User: The target is the flagellar basal body rod protein FlgB from Deferribacterales: MNIFDKTVIKDLSFALKVNSVKNNILANNIANVDTPNYKAKKLEFSEVMKEYFSGGSKLPLMTTNDRHIKGTTDITDPNSFVRLQNNPSLRNDGNDVNLDYEMSEMAKNGIQYSMFSQIIAGKFTGLKSAIQGR

The starting design is a 69-residue minibinder: DPAAEPALRRAYREIVRIARPAFDRVRSRHGDDPSSPPKAIRVLITAGMAIDEGEGPDQVRRMLDRLAR

This is the structural model for those sequences.
């Protein structure tokens, strides 16, 4: 496997990890649409990937979650980018989940995942189908 | 019902359909460059962010077509 393929697999595997973490967050928000006082969380795919490609602007001693992107922690763990949505909500039960929003985000996250996973699968399938009988 | 799963499913098929060949073309042209992230990965991630922000399939397609050049 050449250096191009190793780089592709590394970067797309991280993007898929981000998609997976985001999917879990969205699923939890949806599962708690009727849970009193539940506060929806978010993970911004754009924010995580920008930090990842900027050379991992690791600010080793800054650990604030409310700070601008400059206070970002270790980028190898997408969970470090998880934040509360802080939605204004008119619900009487203190829950701020917007189901239509969460389902839309889940569909978009699924499309991203499918795009990235097909490219990774293409790398393995293209080489292996000629040799390994797939 | 062909309209029941409309723009989202079309966007999915279109993006996947053109992303693999475009990426493979960049690999064949630039796969020997060990010192920088591949251009294709940056365009793919940018396309992913555009999907996340709600861009239509035509805009995402144009981003991926630029990748193929």
């Amino acid at each position: 496997m050449n250096i191009f393929d190793k780089t592709v697999i590394k970067d797309l595997s991280f993007a898929l990890k981000v998609n997976s973490v985001k999917n879990n967050i969205l699923a939890n928000n949806i599962a708690n649409v009727d849970t009193p006082n539940y506060k929806a969380k978010k993970l911004e795919f754009s924010e995580v990937m920008k930090e990842y490609f900027s050379g991992g602007s690791k600010l080793p001693l800054m650990t604030t979650n409310d700070r601008h992107i400059k206070g970002t922690t270790d980028i190898t763990d997408p969970n470090s980018f998880v934040r509360l949505q802080n939605n204004p909500s008119l619900r009487n039960d203190g829950n701020d989940v917007n189901l239509d929003y969460e389902m839309s985000e889940m569909a978009k996250n699924g499309i991203q995942y499918s795009m990235f996973s097909q490219i990774i699968a293409g790398k393995f399938t293209g080489l292996k189908s000629a040799i390994q009988g797939r | 019902d062909p309209a029941a799963e409309p723009a989202l499913r079309r966007a999915y098929r279109e993006i996947v359909r053109i992303a693999r060949p475009a990426f493979d073309r960049v690999r064949s042209r630039h796969g020997d460059d060990p010192s920088s992230p591949p251009k294709a990965i940056r365009v793919l991630i940018t396309a992913g962010m555009a999907i996340d922000e709600g861009e239509g399939p035509d805009q995402v397609r144009r981003m991926l077509d630029r990748l193929a050049r």

Where do they meet?

Model: Two binder helices cover a largely hydrophobic site that includes target Phe4, Phe45, Ile111, Met115 and Ile119, with target Lys22 and Glu44 in a polar patch alongside. All structures here are computed rather than measured, so read every effect on binding as a prediction.

User: What does P37S/I45V do to the binder?

Model: It scores below the start. In helix 2, Pro37 grazes target Thr7, while Ile45 nestles against target Phe45, Met49, Phe53 and Phe116. Valine may underfill that patch, but the variant has no reliable placement, and neither replacement is tested alone.

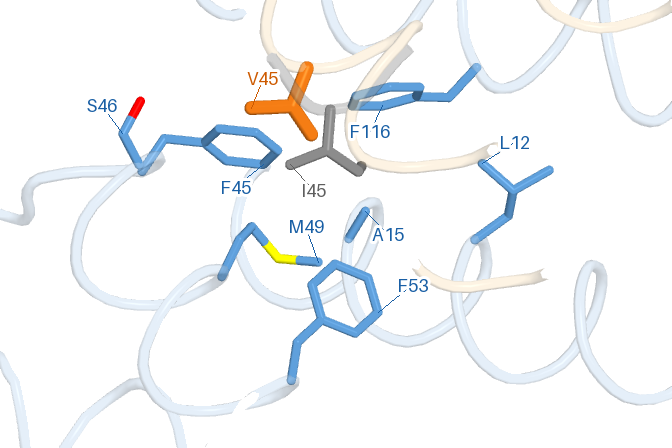
I45V near target Phe45, Met49, Phe53 and Phe116, with the old side chain gray, the new one orange and target residues blue. In every panel, a dashed line is a polar contact in that particular model; the text goes by what most predictions agree on, which may be fewer bonds.

User: And A19L/D52L?

Model: The modelled interaction gets weaker, with no dependable pose. Ala19 in helix 1 touches target Met115, and Asp52 in helix 2 forms a salt bridge with target Lys22. Leucine might crowd the first contact and cannot supply the charge for the second.

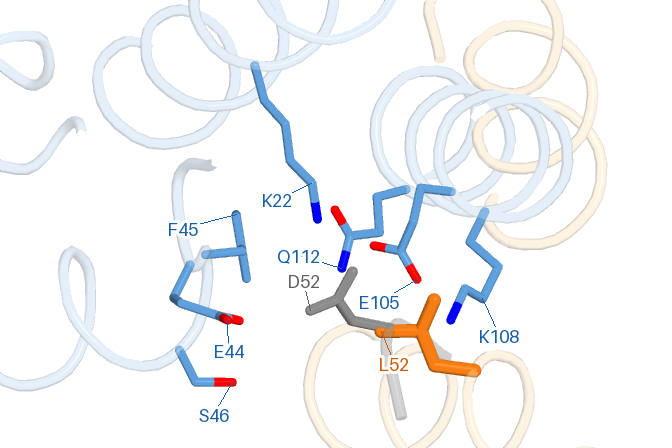
D52L laid onto the earlier design's pose, near target Lys22, Glu44 and Lys108.

User: What about F23Y?

Model: It is predicted to be harmless but no better, so the start remains the current lead. Phe23 in helix 1 contacts target Phe4, Val8 and Ile119; tyrosine keeps only Ile119. Some packing elsewhere also goes, perhaps offset by new polar links from binder Asp52 and Glu53 to target Ser46 and Lys50, respectively.

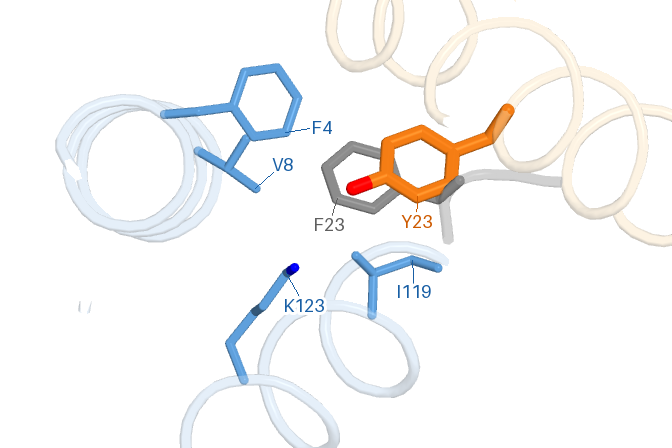
F23Y beside target Phe4, Val8 and Ile119.

User: How does V16R fare?

Model: It is expected to reduce affinity. Val16 in helix 1 rests against target Ser114 and Met115. A long, charged arginine probably suits that spot poorly, though the variant's position is uncertain.

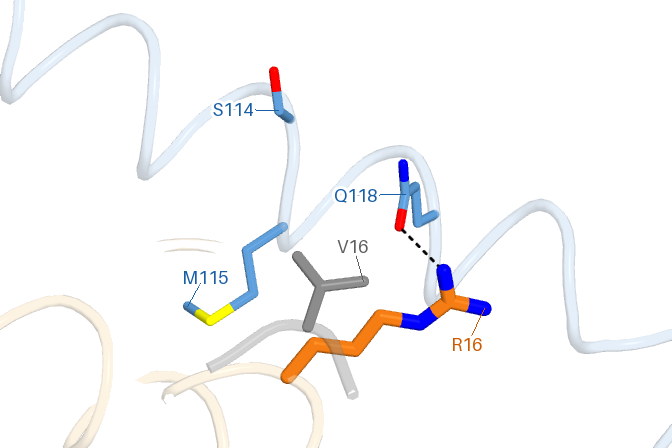
V16R with target Ser114, Met115 and Gln118.

User: What happens with A19G/G31P?

Model: This variant is inferior by the score and has no settled pose. Glycine removes the methyl group that meets target Met115 and may loosen helix 1. Proline replaces a loop glycine that only brushes target Phe4. This comparison cannot separate their effects.

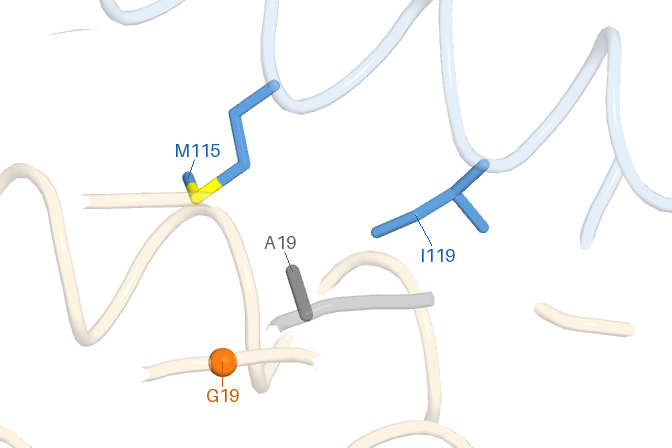
A19G superimposed on the earlier design's pose, beside target Met115 and Ile119.

User: And M49P?

Model: It is predicted to be harmful. Binder Met49 lies against target Phe45, Ser46 and Lys50. The new contacts are unclear, but proline lacks a backbone amide hydrogen and may distort helix 2.

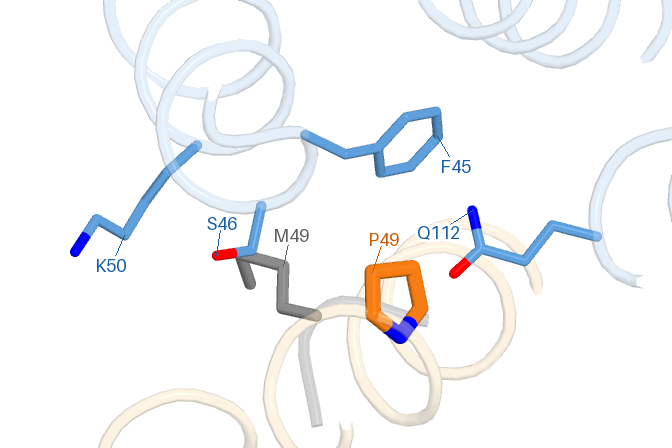
M49P near target Phe45, Ser46 and Lys50.

User: What does I15M do?

Model: It scores below the start. Ile15 in helix 1 has no consistent target contact, and the variant cannot be placed reliably, so contacts do not explain this.

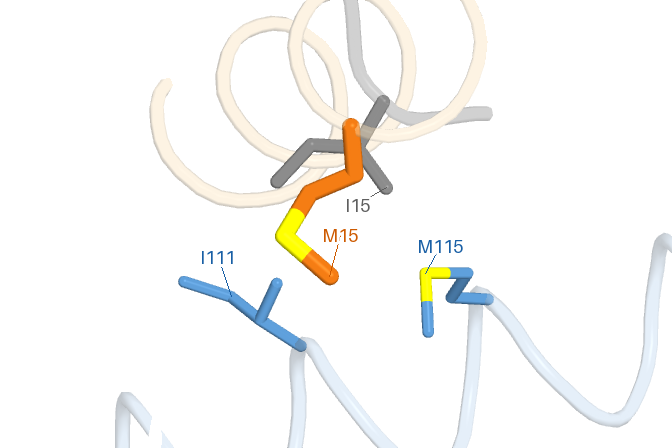
I15M with target Ile111 and Met115.

User: How about R20L/D52E?

Model: The modelled interaction gets much stronger, and this becomes the current lead. Leu20 in helix 1 meets target Ile119, as arginine does, but without a charge. Glu52 keeps the salt bridge to target Lys22 and the backbone hydrogen bond to target Lys108. It adds packing against target Glu44 and Phe45, plus hydrogen bonds to the backbone of target Phe45 and Ser46 and to the Ser46 side chain.

Its extra methylene plausibly provides that reach while easing aspartate's repulsion from target Glu44 and Glu105, though either replacement could drive the gain. Binder Val16 and Ala19 lose their contacts with target Ser114 and Met115, respectively.

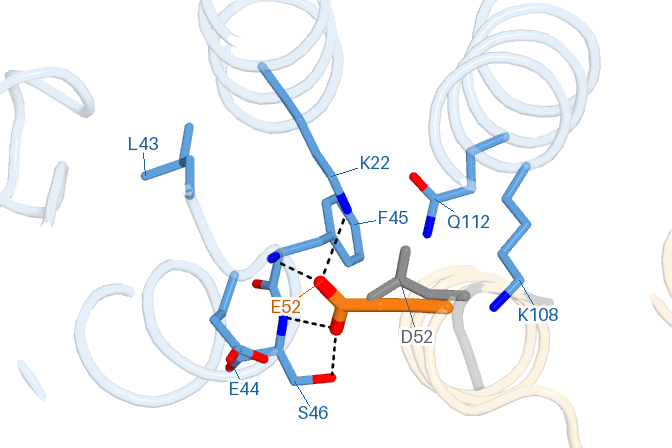
D52E among target Lys22, Glu44, Phe45 and Ser46.

User: What does Y12H/G54A do on that background?

Model: It scores far below the current lead, with no trustworthy pose. Tyr12 in helix 1 leans on target Lys108 and Ile111, which the smaller histidine may cover less well. Gly54 has no lasting contact, but its loop may need glycine's flexibility.

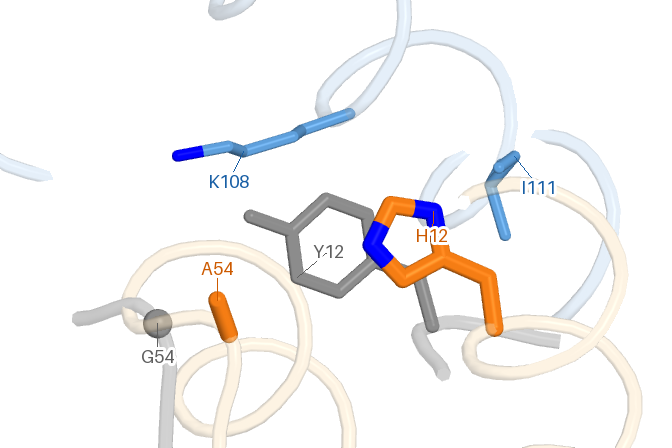
Y12H/G54A with target Lys108 and Ile111.

User: And M49V?

Model: It is expected to enhance affinity and is carried forward. Valine retains the contacts with target Phe45 and Ser46 but gives up Lys50, while binder Phe23 gains target Lys123. A compact hydrophobic side chain seems sufficient here, provided it preserves the backbone hydrogen bonding that proline interrupts.

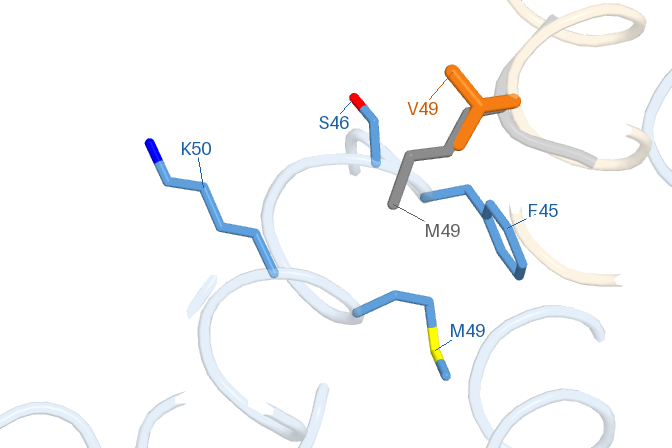
M49V beside target Phe45, Ser46 and Lys50.

User: What about P38R/R42E?

Model: The score is essentially unchanged, and the pair is not kept. Neither helix 2 position holds a steady contact beforehand. Afterwards, Arg38 merely skims target Leu59 and Leu61, and Glu42 still has no regular partner.

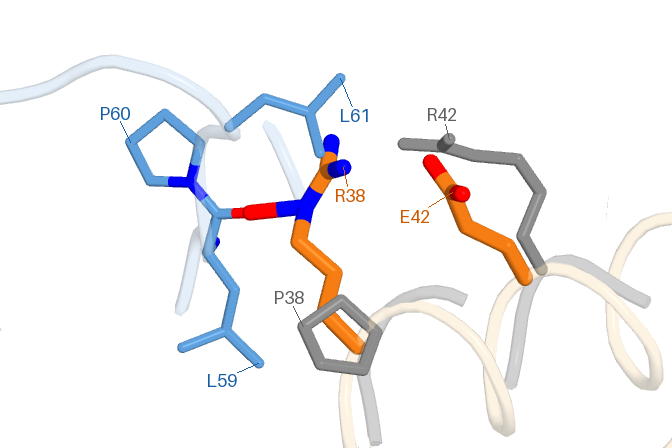
P38R/R42E with target Leu59, Pro60 and Leu61.

User: How does V16R/P34E compare?

Model: It is far inferior by the score, and its placement is uncertain. Val16 sits against target Met115, whereas Pro34 occupies a loop with no stable contact. That makes arginine the likelier cause, though losing proline could also matter.

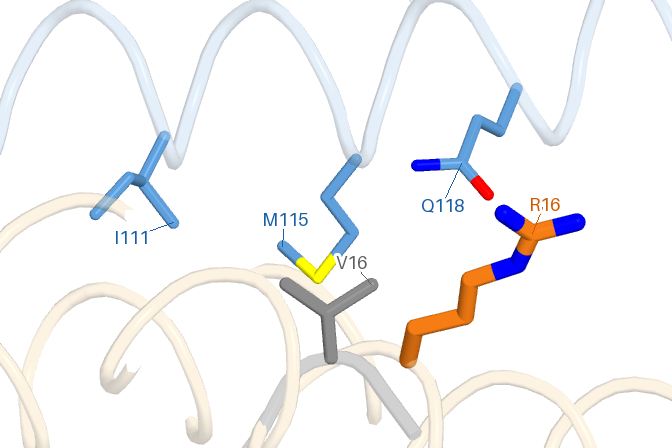
V16R overlaid on the earlier design's pose, near target Ile111, Met115 and Gln118.

User: And A47M/V49Y?

Model: The pair is predicted to be very harmful. In helix 2, Ala47 fits against target Met115, and Val49 against target Phe45 and Ser46. No convincing pose emerges, but larger side chains could push this helix off the surface.

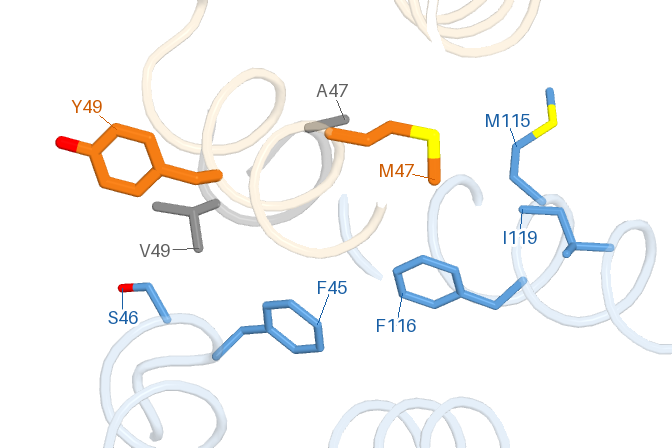
A47M/V49Y near target Phe45, Ser46 and Met115.

User: What does V16R alone do to the current lead?

Model: The modelled interaction gets much weaker. Valine's packing against target Met115 gives way to a glancing contact with target Gln118. Binder Ile51 picks up Met115, but Phe23 loses target Ile119, and Glu52 loses its hydrogen bond to the target Ser46 side chain. Arginine therefore appears to disturb the fit well beyond its own position.

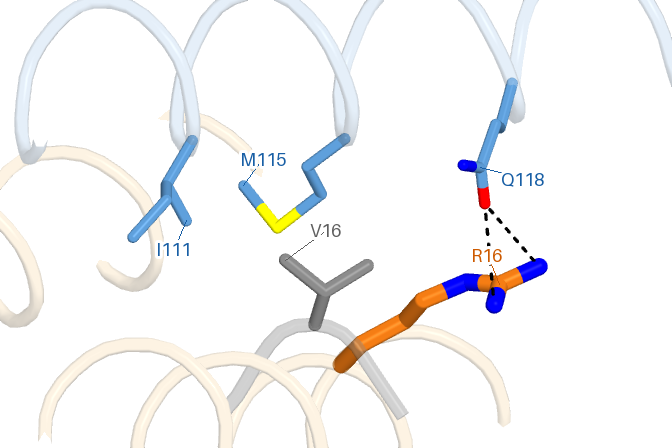
V16R beside target Ile111, Met115 and Gln118.

User: How about L44Y/V49Y?

Model: It is expected to reduce affinity sharply, and its pose is unresolved. Leu44 in helix 2 contacts target Leu12 and Ile119, a nonpolar setting that may not accommodate tyrosine's ring and hydroxyl. Tyr49 might also crowd target Phae45 and Ser46, but it is never tested alone.

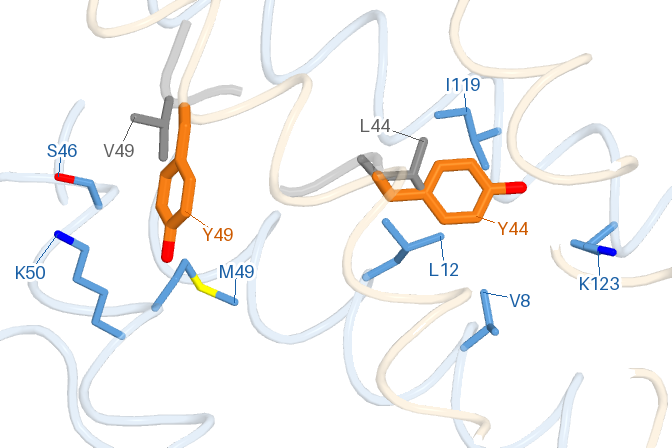
L44Y/V49Y with target Leu12, Ser46 and Ile119.

User: What happens with G31P/D33S?

Model: This variant is superior by the score and becomes the current lead. Gly31's faint contact with target Phe4 disappears, neither new loop residue engages the target steadily, and binder Phe23 loses target Lys123. The contacts do not explain the gain, although a stiffer loop might. The result also suggests that Gly19 is the liability in A19G/G31P, but the backgrounds differ.

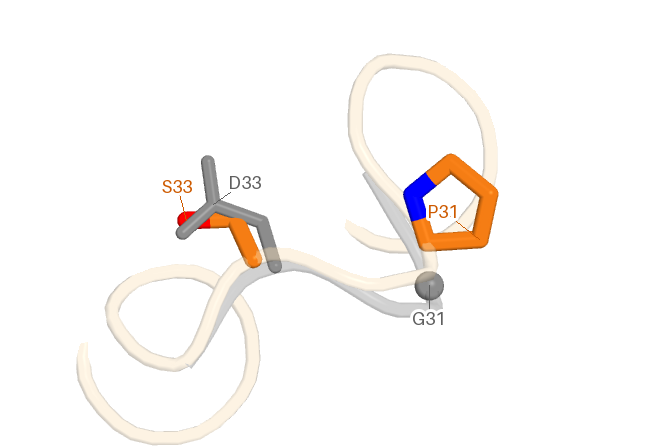
G31P/D33S, with no target residue close enough to draw.

User: And L8Q/R9I?

Model: The pair is predicted to be helpful and is kept. In helix 1, Arg9 only grazes target Ala107 and Ile111, whereas Ile9 settles against Ile111. Position 8 has no persistent contact either way, and binder Leu44 gains target Phe116. Extended hydrophobic packing is a plausible reason, though neither replacement is isolated.

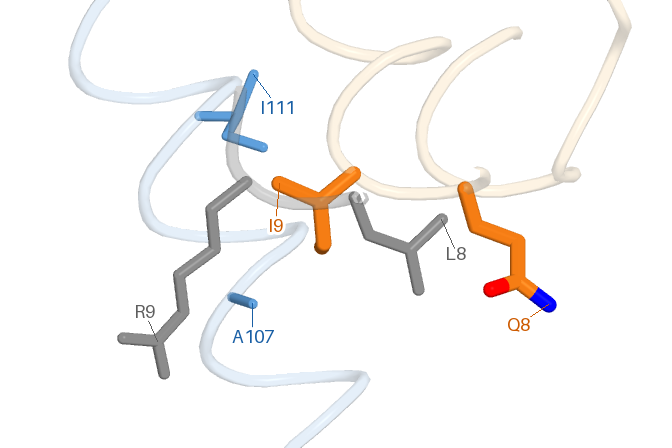
L8Q/R9I near target Ala107 and Ile111.

User: Which design is best overall?

Model: The one carrying L8Q/R9I/R20L/G31P/D33S/M49V/D52E scores far above the start and has a confidently predicted interface.

Its sequence is: DPAAEPAQIRAYREIVRIALPAFDRVRSRHPDSPSSPPKAIRVLITAGVAIEEGEGPDQVRRMLDRLAR

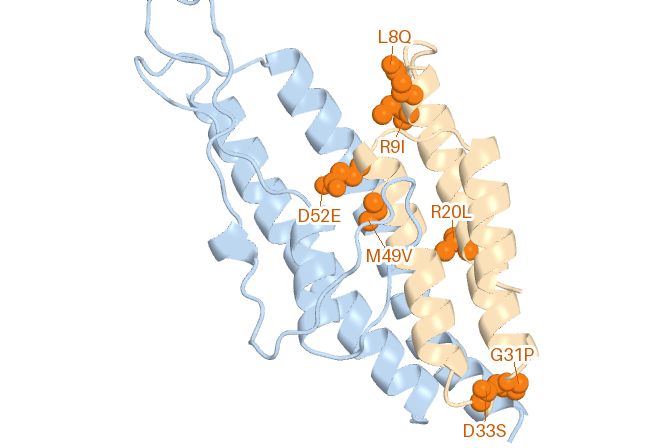
The final complex, with the target pale blue, the binder pale orange and side chains that differ from the start as orange spheres.

User: What does this target want from a binder?

Model: The predictions favor a closely fitted hydrophobic face across two helices. On helix 1, Ile9 and aromatic Tyr12 cover target Ile111, compact Val16 meets target Met115, and Leu20 and Phe23 share target Ile119. On helix 2, aliphatic Ile41, Leu44 and Ile45 cover target Val8, Leu12, Phe53 and Phe116. Small residues suit the close approaches: Ala47 at target Met115, Gly48 at target Gln112, and Val49 at target Phae45 and Ser46.

At the polar patch, they favor Glu52, introduced together with Leu20, whose carboxylate reaches both target Lys22 and the backbone of target Phe45 and Ser46.

They disfavor arginine at binder position 16, proline at 49 and, for unclear reasons, methionine at 15. On the less direct evidence of paired replacements, they also discourage bulky substitutes at 44 and 47, tyrosine at 49, smaller side chains at 12 and 45, and losing the charge at 52.